Scientist: The target is bacterial large ribosomal subunit protein uL18: MSKRLISKLHNKSQRKARIRSTVIGTTNRPRLSVFVSNLHITAQIIDDSTHKTLIYVTTVGQKSLKGTMTEKAEWVGTEIAKKAKSSKINKVVLDRGGKLYHGRVAKLADAARKEGLEF

The starting antibody Fv, with heavy (H:) and light (L:) chains each numbered sequentially, is: VH: QVQLVQSGAEVKKPGSSVKVSCKASGGTFSFYYISWVRQAPGQGLEYLGEVIPYNGKTNYNKKFKGRVTITADKSTSTAYMELSSLRSEDTAVYYCARLVQLGPDEEYLFDYWGQGTMVTVSS VL: DVVMTQSPLSLPVTLGQPASISCRSSQSLDDDFGKKNLNWFQQRPGQSPRRLIYKASERDSGVPDRFSGSGSGTDFTLKISRVEAEDVGVYYCMQLLYLPITFGQGTKLEIK

Here is the predicted structure of the unmutated complex.
Amino acid sequence: MSKRLISKLHNKSQRKARIRSTVIGTTNRPRLSVFVSNLHITAQIIDDSTHKTLIYVTTVGQKSLKGTMTEKAEWVGTEIAKKAKSSKINKVVLDRGGKLYHGRVAKLADAARKEGLEF
Amino acid sequence: QVQLVQSGAEVKKPGSSVKVSCKASGGTFSFYYISWVRQAPGQGLEYLGEVIPYNGKTNYNKKFKGRVTITADKSTSTAYMELSSLRSEDTAVYYCARLVQLGPDEEYLFDYWGQGTMVTVSS
Amino acid sequence: DVVMTQSPLSLPVTLGQPASISCRSSQSLDDDFGKKNLNWFQQRPGQSPRRLIYKASERDSGVPDRFSGSGSGTDFTLKISRVEAEDVGVYYCMQLLYLPITFGQGTKLEIK
């Protein structure tokens, strides 16, 4: 089966399936929200029950931070997990925004899990 | 302990509507989806849709889109499912169930079910 | 829609003997994190459904260890190592991740 046909079947399958776009974080399991732009990555841990951002990490203004967007995603994932541990936050729910994963979010998530954040 | 208590059985005529309530007690209401699932006599389970009371967002099974309206009232911790244009094949037990995106490993699961509401549609 | 297909639909079993129920999904239930979004529920006559297994293989609290789940991707199995009289009922596989939520047809387990 050609790579083009395999890719076409994969794309068709993905468009048939939908996941929930609304994810709510609570005090016991706050929401890990990730935003990726062309140049920057930002992650937040949010308690939706109190409407508070508990932890915020961004690549904006990090002049010493070098590397690819993948490496920056890994840095953000590691940093958000370290700060979560310091704040006694061990478990989160990941906010995928109703979309399947792609590379930058997956790299951030992998790094956060390596640092001990459960989701 | 969380309890989901549903309204009583209903007998309806074809073409009418039914509104089933599902009152939550003993736990947090706003932050979890309330899903509606039905079971015709001797048949399997069928999903109608759901609401998350936090912001009122709904998801509907397209099979029922246009006939099903699902709402939540946070002040009374009660979710509602209204099915319109009733037909005899709508005769079923209607369940509400609380859906969480939390298990030990963050999977979706139904953690509590209502007792069921029998809706009979007959001439 | 993710189609869930169970087999068998009727399962007469002798007390004390093993039982096995298969569930196949029309698409993978493995998510991007390797989590298996397949649940097994039991419905005893006249009762609401009760969760048995989540994540394909994890027993819910209070579920006897004679129940076990396995599988990944599109193929999943529920096993009962030794069937007891209290196990009579209908067993459903369910996926709760993709919208709409979908269920297997149910497997009616009976003592013969």

Colleague: All structures and binding outcomes here are computed, and none has been measured.

Scientist: What happens to binding with H:Tyr32Leu + H:Ile52Leu?

Colleague: Predicted binding decreases. H:Ile52 rests against the target's Thr22 and Ile24, while H:Tyr32 only grazes Thr26. Leucine's different branching may fit less well at H:52, but the design has no reliable pose, and either substitution could be responsible.

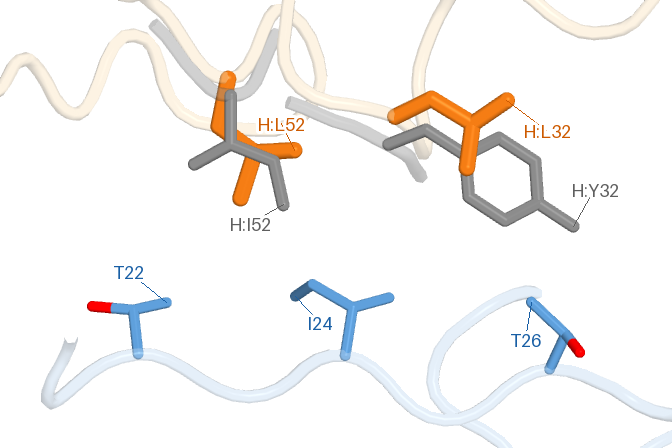
H:Ile52Leu + H:Tyr32Leu beside target Thr22, Ile24 and Thr26, with old side chains gray, new ones orange and target residues blue. Here and below, any dashes link polar atoms that lie close in one sampled model; the description keeps to bonds found in a majority of the models.

Scientist: Would H:Tyr33Leu + L:Asp31Ile make a stronger or weaker candidate?

Colleague: Much weaker, the prediction suggests. H:Tyr33 lies against target Arg20 and hydrogen-bonds to the Thr22 backbone, whereas L:Asp31 has no consistent partner. The new contacts are uncertain, but losing tyrosine's ring and hydroxyl is a plausible cause.

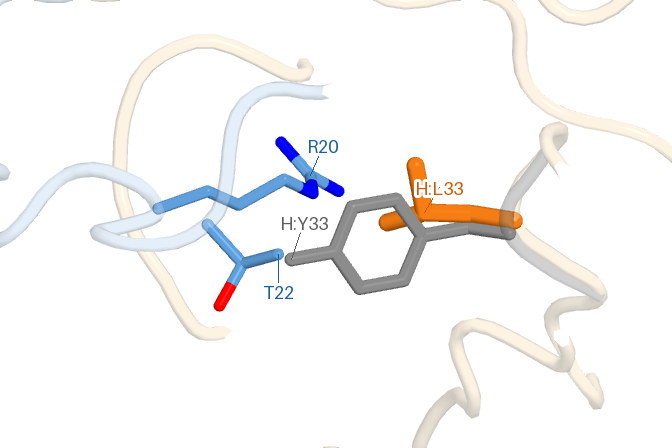
H:Tyr33Leu overlaid on the earlier pose, with target Arg20 and Thr22.

Scientist: Is H:Glu50Asp + L:Gln27Ile an upgrade?

Colleague: No, a large predicted downgrade, with no dependable placement. H:Glu50 forms a salt bridge with target Arg20, and L:Gln27 merely brushes Ser13 and Ala17. Aspartate keeps the charge but is one carbon shorter, so it may not reach.

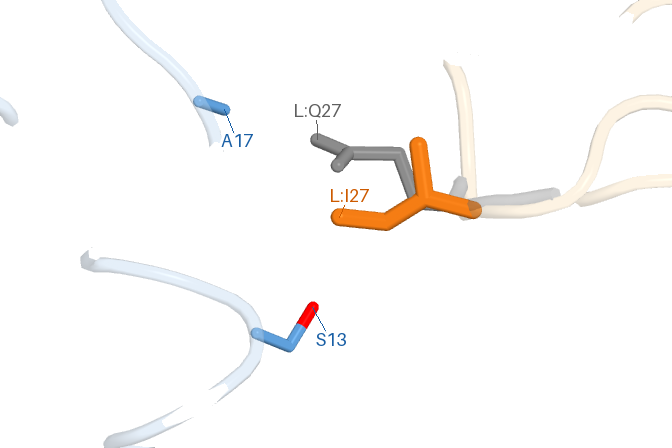
L:Gln27Ile overlaid on the earlier pose, with target Ser13 and Ala17.

Scientist: How does H:Phe31Tyr + H:Glu106Val + L:Leu99Asp bind compared with the incumbent?

Colleague: Far more weakly in the model, which cannot settle on a pose. In the incumbent, H:Phe31 covers target Ile24, Thr26 and Ser49, and H:Glu106 skims Phe119. L:Leu99 pairs its backbone with target Arg18 and leans on Arg20. Aspartate might seem suited to those arginines, but it probably sacrifices nonpolar packing.

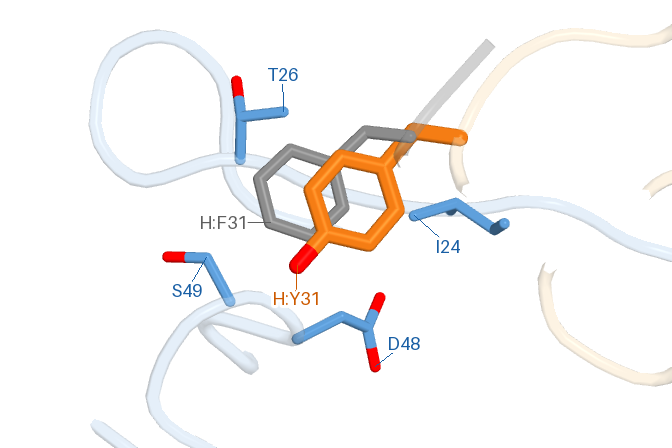
H:Phe31Tyr beside target Ile24, Thr26, Asp48 and Ser49.

Scientist: Suppose I introduce H:Leu102Ile + L:Asp32Ser. What happens?

Colleague: Predicted binding stays about level, so the starting design remains the incumbent. H:Leu102 sits against target Arg29 and Val93, while isoleucine only grazes Arg29. Serine preserves L:Asp32's contact with target Tyr101. Neither original side chain appears essential.

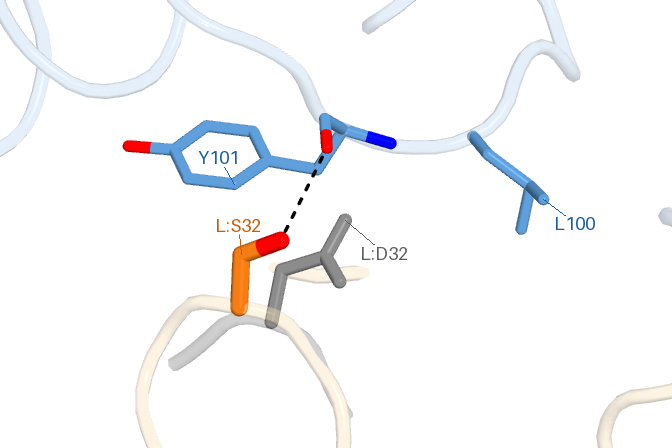
L:Asp32Ser beside target Leu100 and Tyr101.

Scientist: Would H:Phe31Val + H:Tyr108Leu + L:Leu99Glu be stronger or weaker?

Colleague: Much weaker, by prediction. Two rings disappear, one from the target's Ile24 patch and one from Arg20, and the leucine beside Arg20 becomes charged. Lost packing is a reasonable explanation, though there is no trustworthy pose to confirm it.

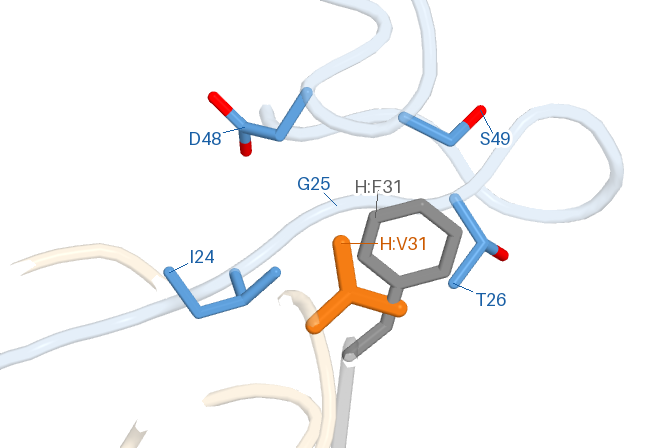
H:Phe31Val beside target Ile24, Thr26 and Ser49.

Scientist: Is H:Leu99Glu + H:Glu106Trp + L:Leu97Asp an upgrade?

Colleague: No, a steep computed downgrade, with the new contacts unresolved. H:Leu99 flanks target Arg20, while L:Leu97 contacts Ile19 and hydrogen-bonds to Arg20 through its own backbone. Acids may be costly to bury there, and tryptophan adds considerable bulk near target Phe119.

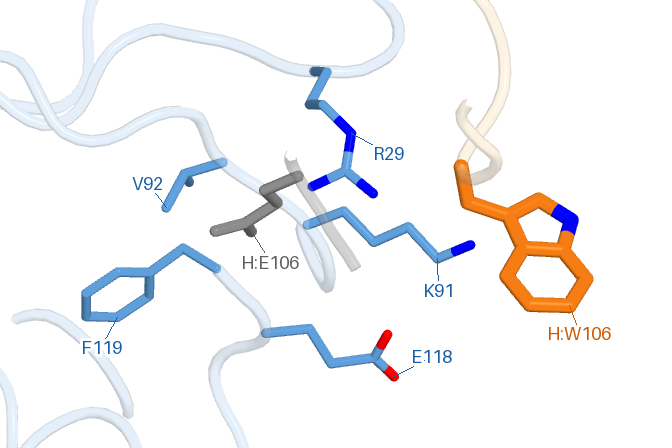
H:Glu106Trp overlaid on the earlier pose, with target Arg29, Lys91, Glu118 and Phe119.

Scientist: How does H:Gly103Pro + L:Gly34Tyr compare with the incumbent?

Colleague: It is predicted to bind more tightly and becomes the incumbent. Proline rests on target Arg29, which glycine only brushes, and tyrosine adds light contact with Ile19 and Arg96. Nearby, the H:Gln101 backbone gains a hydrogen bond to target Arg29, and H:Glu106 engages Val93 and the Leu94 backbone. A close approach of positive charges, L:Lys35 and target Arg113, also disappears. Replacing flexible glycines may steady both loops, though the two effects cannot be separated.

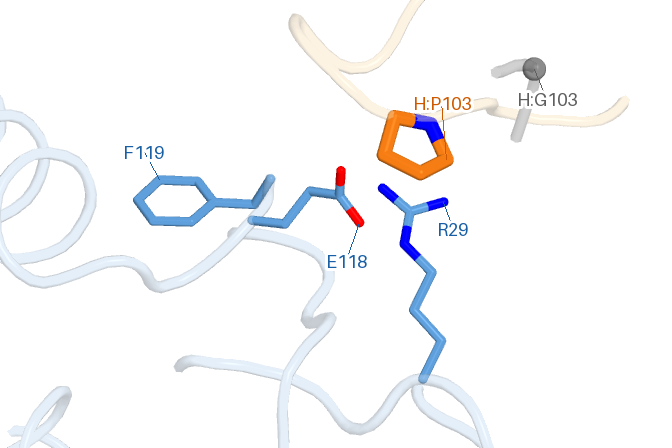
H:Gly103Pro beside target Arg29, Glu118 and Phe119, with the old binder overlaid on the new pose.

Scientist: What happens if I add H:Glu50Trp + H:Gln101Val + H:Glu106Arg?

Colleague: Expected binding falls sharply, and the pose becomes uncertain. Tryptophan cannot replace H:Glu50's salt bridge to target Arg20. The other substitutions may disturb the newly gained contacts with target Arg29, Val93 and Leu94.

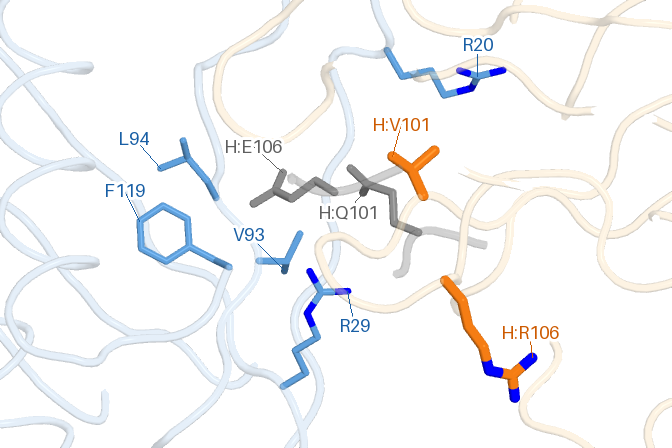
H:Glu106Arg + H:Gln101Val overlaid on the earlier pose, with target Arg29, Val93 and Leu94.

Scientist: Is H:Phe31Arg + H:Pro103Val + H:Pro104Gly a stronger or weaker candidate?

Colleague: Far weaker in the prediction, without a convincing pose. A charge replaces the ring on target Ile24, Thr26 and Ser49. Removing both prolines, one against target Arg29 and one just reaching Phe119, may also loosen the third heavy-chain loop.

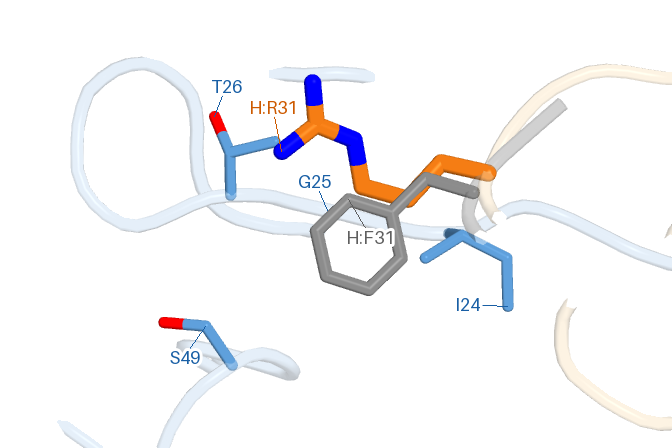
H:Phe31Arg beside target Ile24, Gly25, Thr26 and Ser49.

Scientist: Is H:Lys57Arg + H:Pro103Glu + L:Asp32Gly an upgrade?

Colleague: Yes, a large predicted upgrade, and all three carry forward. H:Arg57 hydrogen-bonds to target Ser21, which lysine hardly reaches. H:Glu103 has less contact with target Arg29 than proline does, though its charge may suit that basic neighborhood. L:Gly32 skims target Tyr101, as aspartate does, and also Arg113. Elsewhere, H:Tyr33 regains its bond to target Thr22, H:Gln101 meets Val93 and H:Pro104 meets Lys91. Some contacts go, including H:Asn59's bond to target Arg18 and H:Glu106's to Leu94. No single substitution can take the credit.

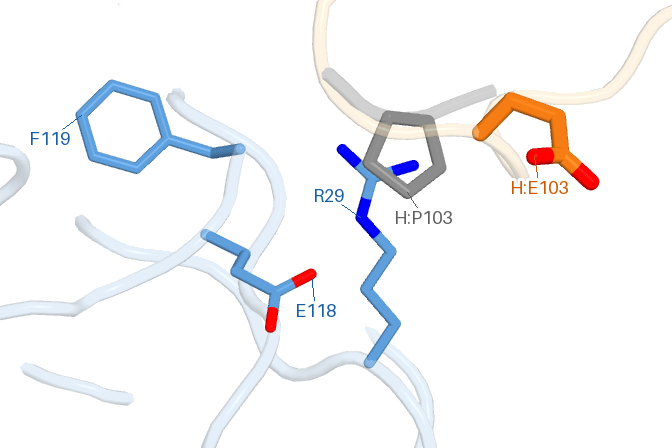
H:Pro103Glu beside target Arg29, Glu118 and Phe119.

Scientist: How does H:Gln101Leu + H:Tyr108Glu + L:Phe33Ile compare with this incumbent?

Colleague: It is modelled to bind more weakly. H:101 loses target Arg29 and Val93, and H:108 lets go of Arg20. L:Ile33 keeps much of phenylalanine's packing but misses target Tyr101 and Ala109, suggesting it underfills that site. H:Tyr54 also loses its bond to target His51, and new hydrogen bonds elsewhere apparently do not compensate.

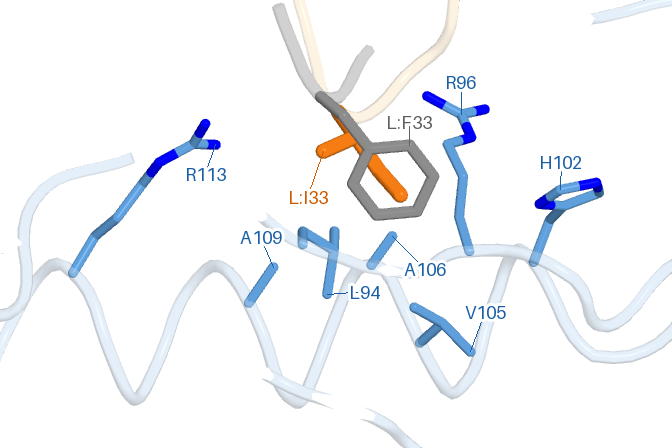
L:Phe33Ile beside target Leu94, Arg96, Val105, Ala106, Ala109 and Arg113.

Scientist: What happens with H:Phe31Arg + H:Pro104Thr + L:Leu99Ile?

Colleague: Predicted binding drops greatly, and the pose shifts. H:Arg31 retains target Ile24 and Thr26 but loses Ser49. H:Thr104 trades target Lys91, Glu118 and Phe119 for Arg29, and L:Ile99 loses Ile19. Hydrogen bonds to target His51 and Ser21 vanish too, so the altered shapes seem to unseat other parts of the interface.

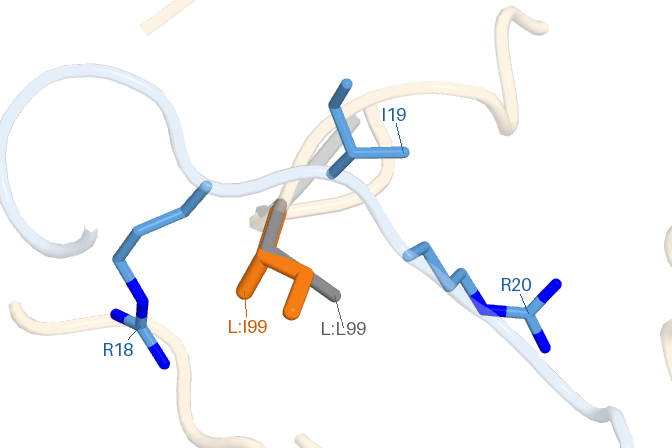
L:Leu99Ile beside target Arg18, Ile19 and Arg20, with the old binder overlaid on the new pose.

Scientist: Would H:Val100Thr + H:Glu103Pro be stronger or weaker?

Colleague: Much weaker, as computed. Neither residue at H:100 makes lasting target contact. Proline restores packing against target Arg29, and H:Glu106 gains a salt bridge to it, but H:Gln101 loses Val93 and H:Pro104 loses Lys91 and Glu118. These exchanges do not readily explain so large a drop. Proline belongs to an earlier improvement, so it may simply serve less well than glutamate, or threonine may disturb the loop.

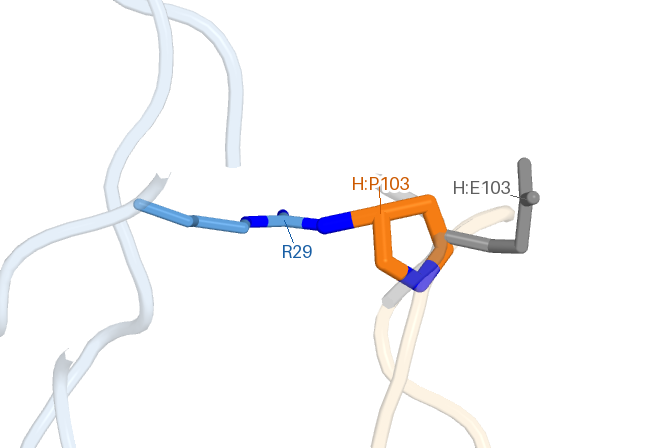
H:Glu103Pro beside target Arg29.

Scientist: Is H:Glu50Arg + H:Pro104Ala + H:Glu107Arg an upgrade?

Colleague: No, a severe predicted downgrade, leaving no credible pose. The incumbent's H:Glu50 and H:Glu107 form salt bridges with target Arg20 and Arg96, so reversing both charges probably turns attraction into repulsion. Alanine also offers less surface to target Lys91, Glu118 and Phe119.

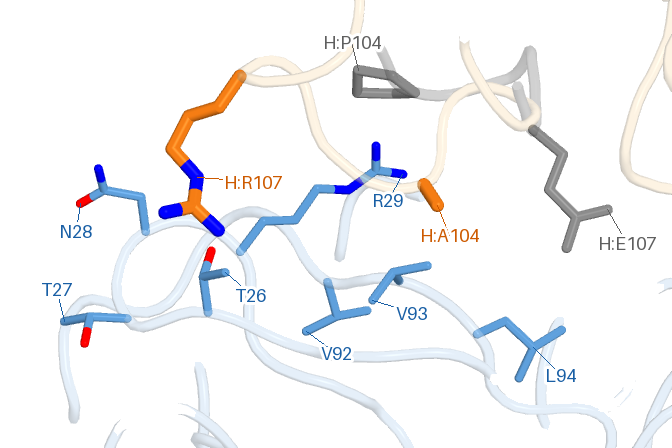
H:Pro104Ala + H:Glu107Arg overlaid on the earlier pose, with target Thr26, Arg29, Val93 and Leu94.

Scientist: Which design comes out best overall?

Colleague: The one carrying H:Lys57Arg + H:Gly103Glu + L:Asp32Gly + L:Gly34Tyr, predicted to bind far better than the start: VH: QVQLVQSGAEVKKPGSSVKVSCKASGGTFSFYYISWVRQAPGQGLEYLGEVIPYNGRTNYNKKFKGRVTITADKSTSTAYMELSSLRSEDTAVYYCARLVQLEPDEEYLFDYWGQGTMVTVSS VL: DVVMTQSPLSLPVTLGQPASISCRSSQSLDDGFYKKNLNWFQQRPGQSPRRLIYKASERDSGVPDRFSGSGSGTDFTLKISRVEAEDVGVYYCMQLLYLPITFGQGTKLEIK

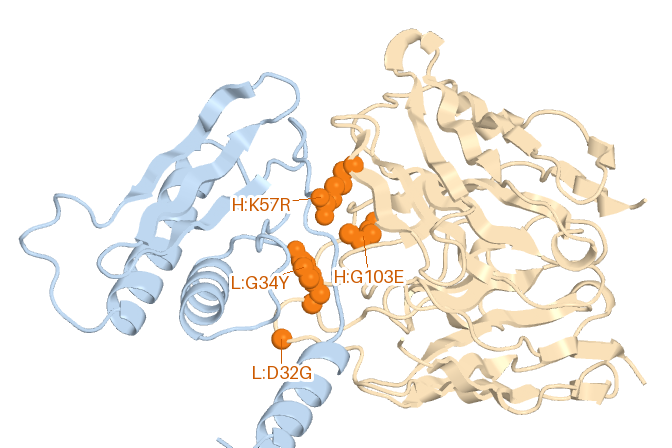
The final complex, with the target pale blue, the binder pale orange and side chains that differ from the start as orange spheres.

Scientist: What does this target want from a binder?

Colleague: The predictions favor surrounding target Arg20 with one long acid, H:Glu50, and aromatic or nonpolar packing from H:Tyr33, H:Leu99, H:Tyr108 and L:Leu99. They favor H:Phe31, H:Ile52 and H:Tyr54 over target Ile24, with a hydrogen-bond donor at H:57 for Ser21. Around target Leu94 and Arg96, the best design places rings, L:Phe33 and L:Tyr34, while H:Glu107 and L:Asp31 supply salt bridges and H:Pro104 covers Phe119.

They disfavor shortening or reversing the bridging acids, shrinking the contact rings, and swapping packed leucines for acids merely because arginines are near. Since every design combines substitutions, each positional preference remains an inference.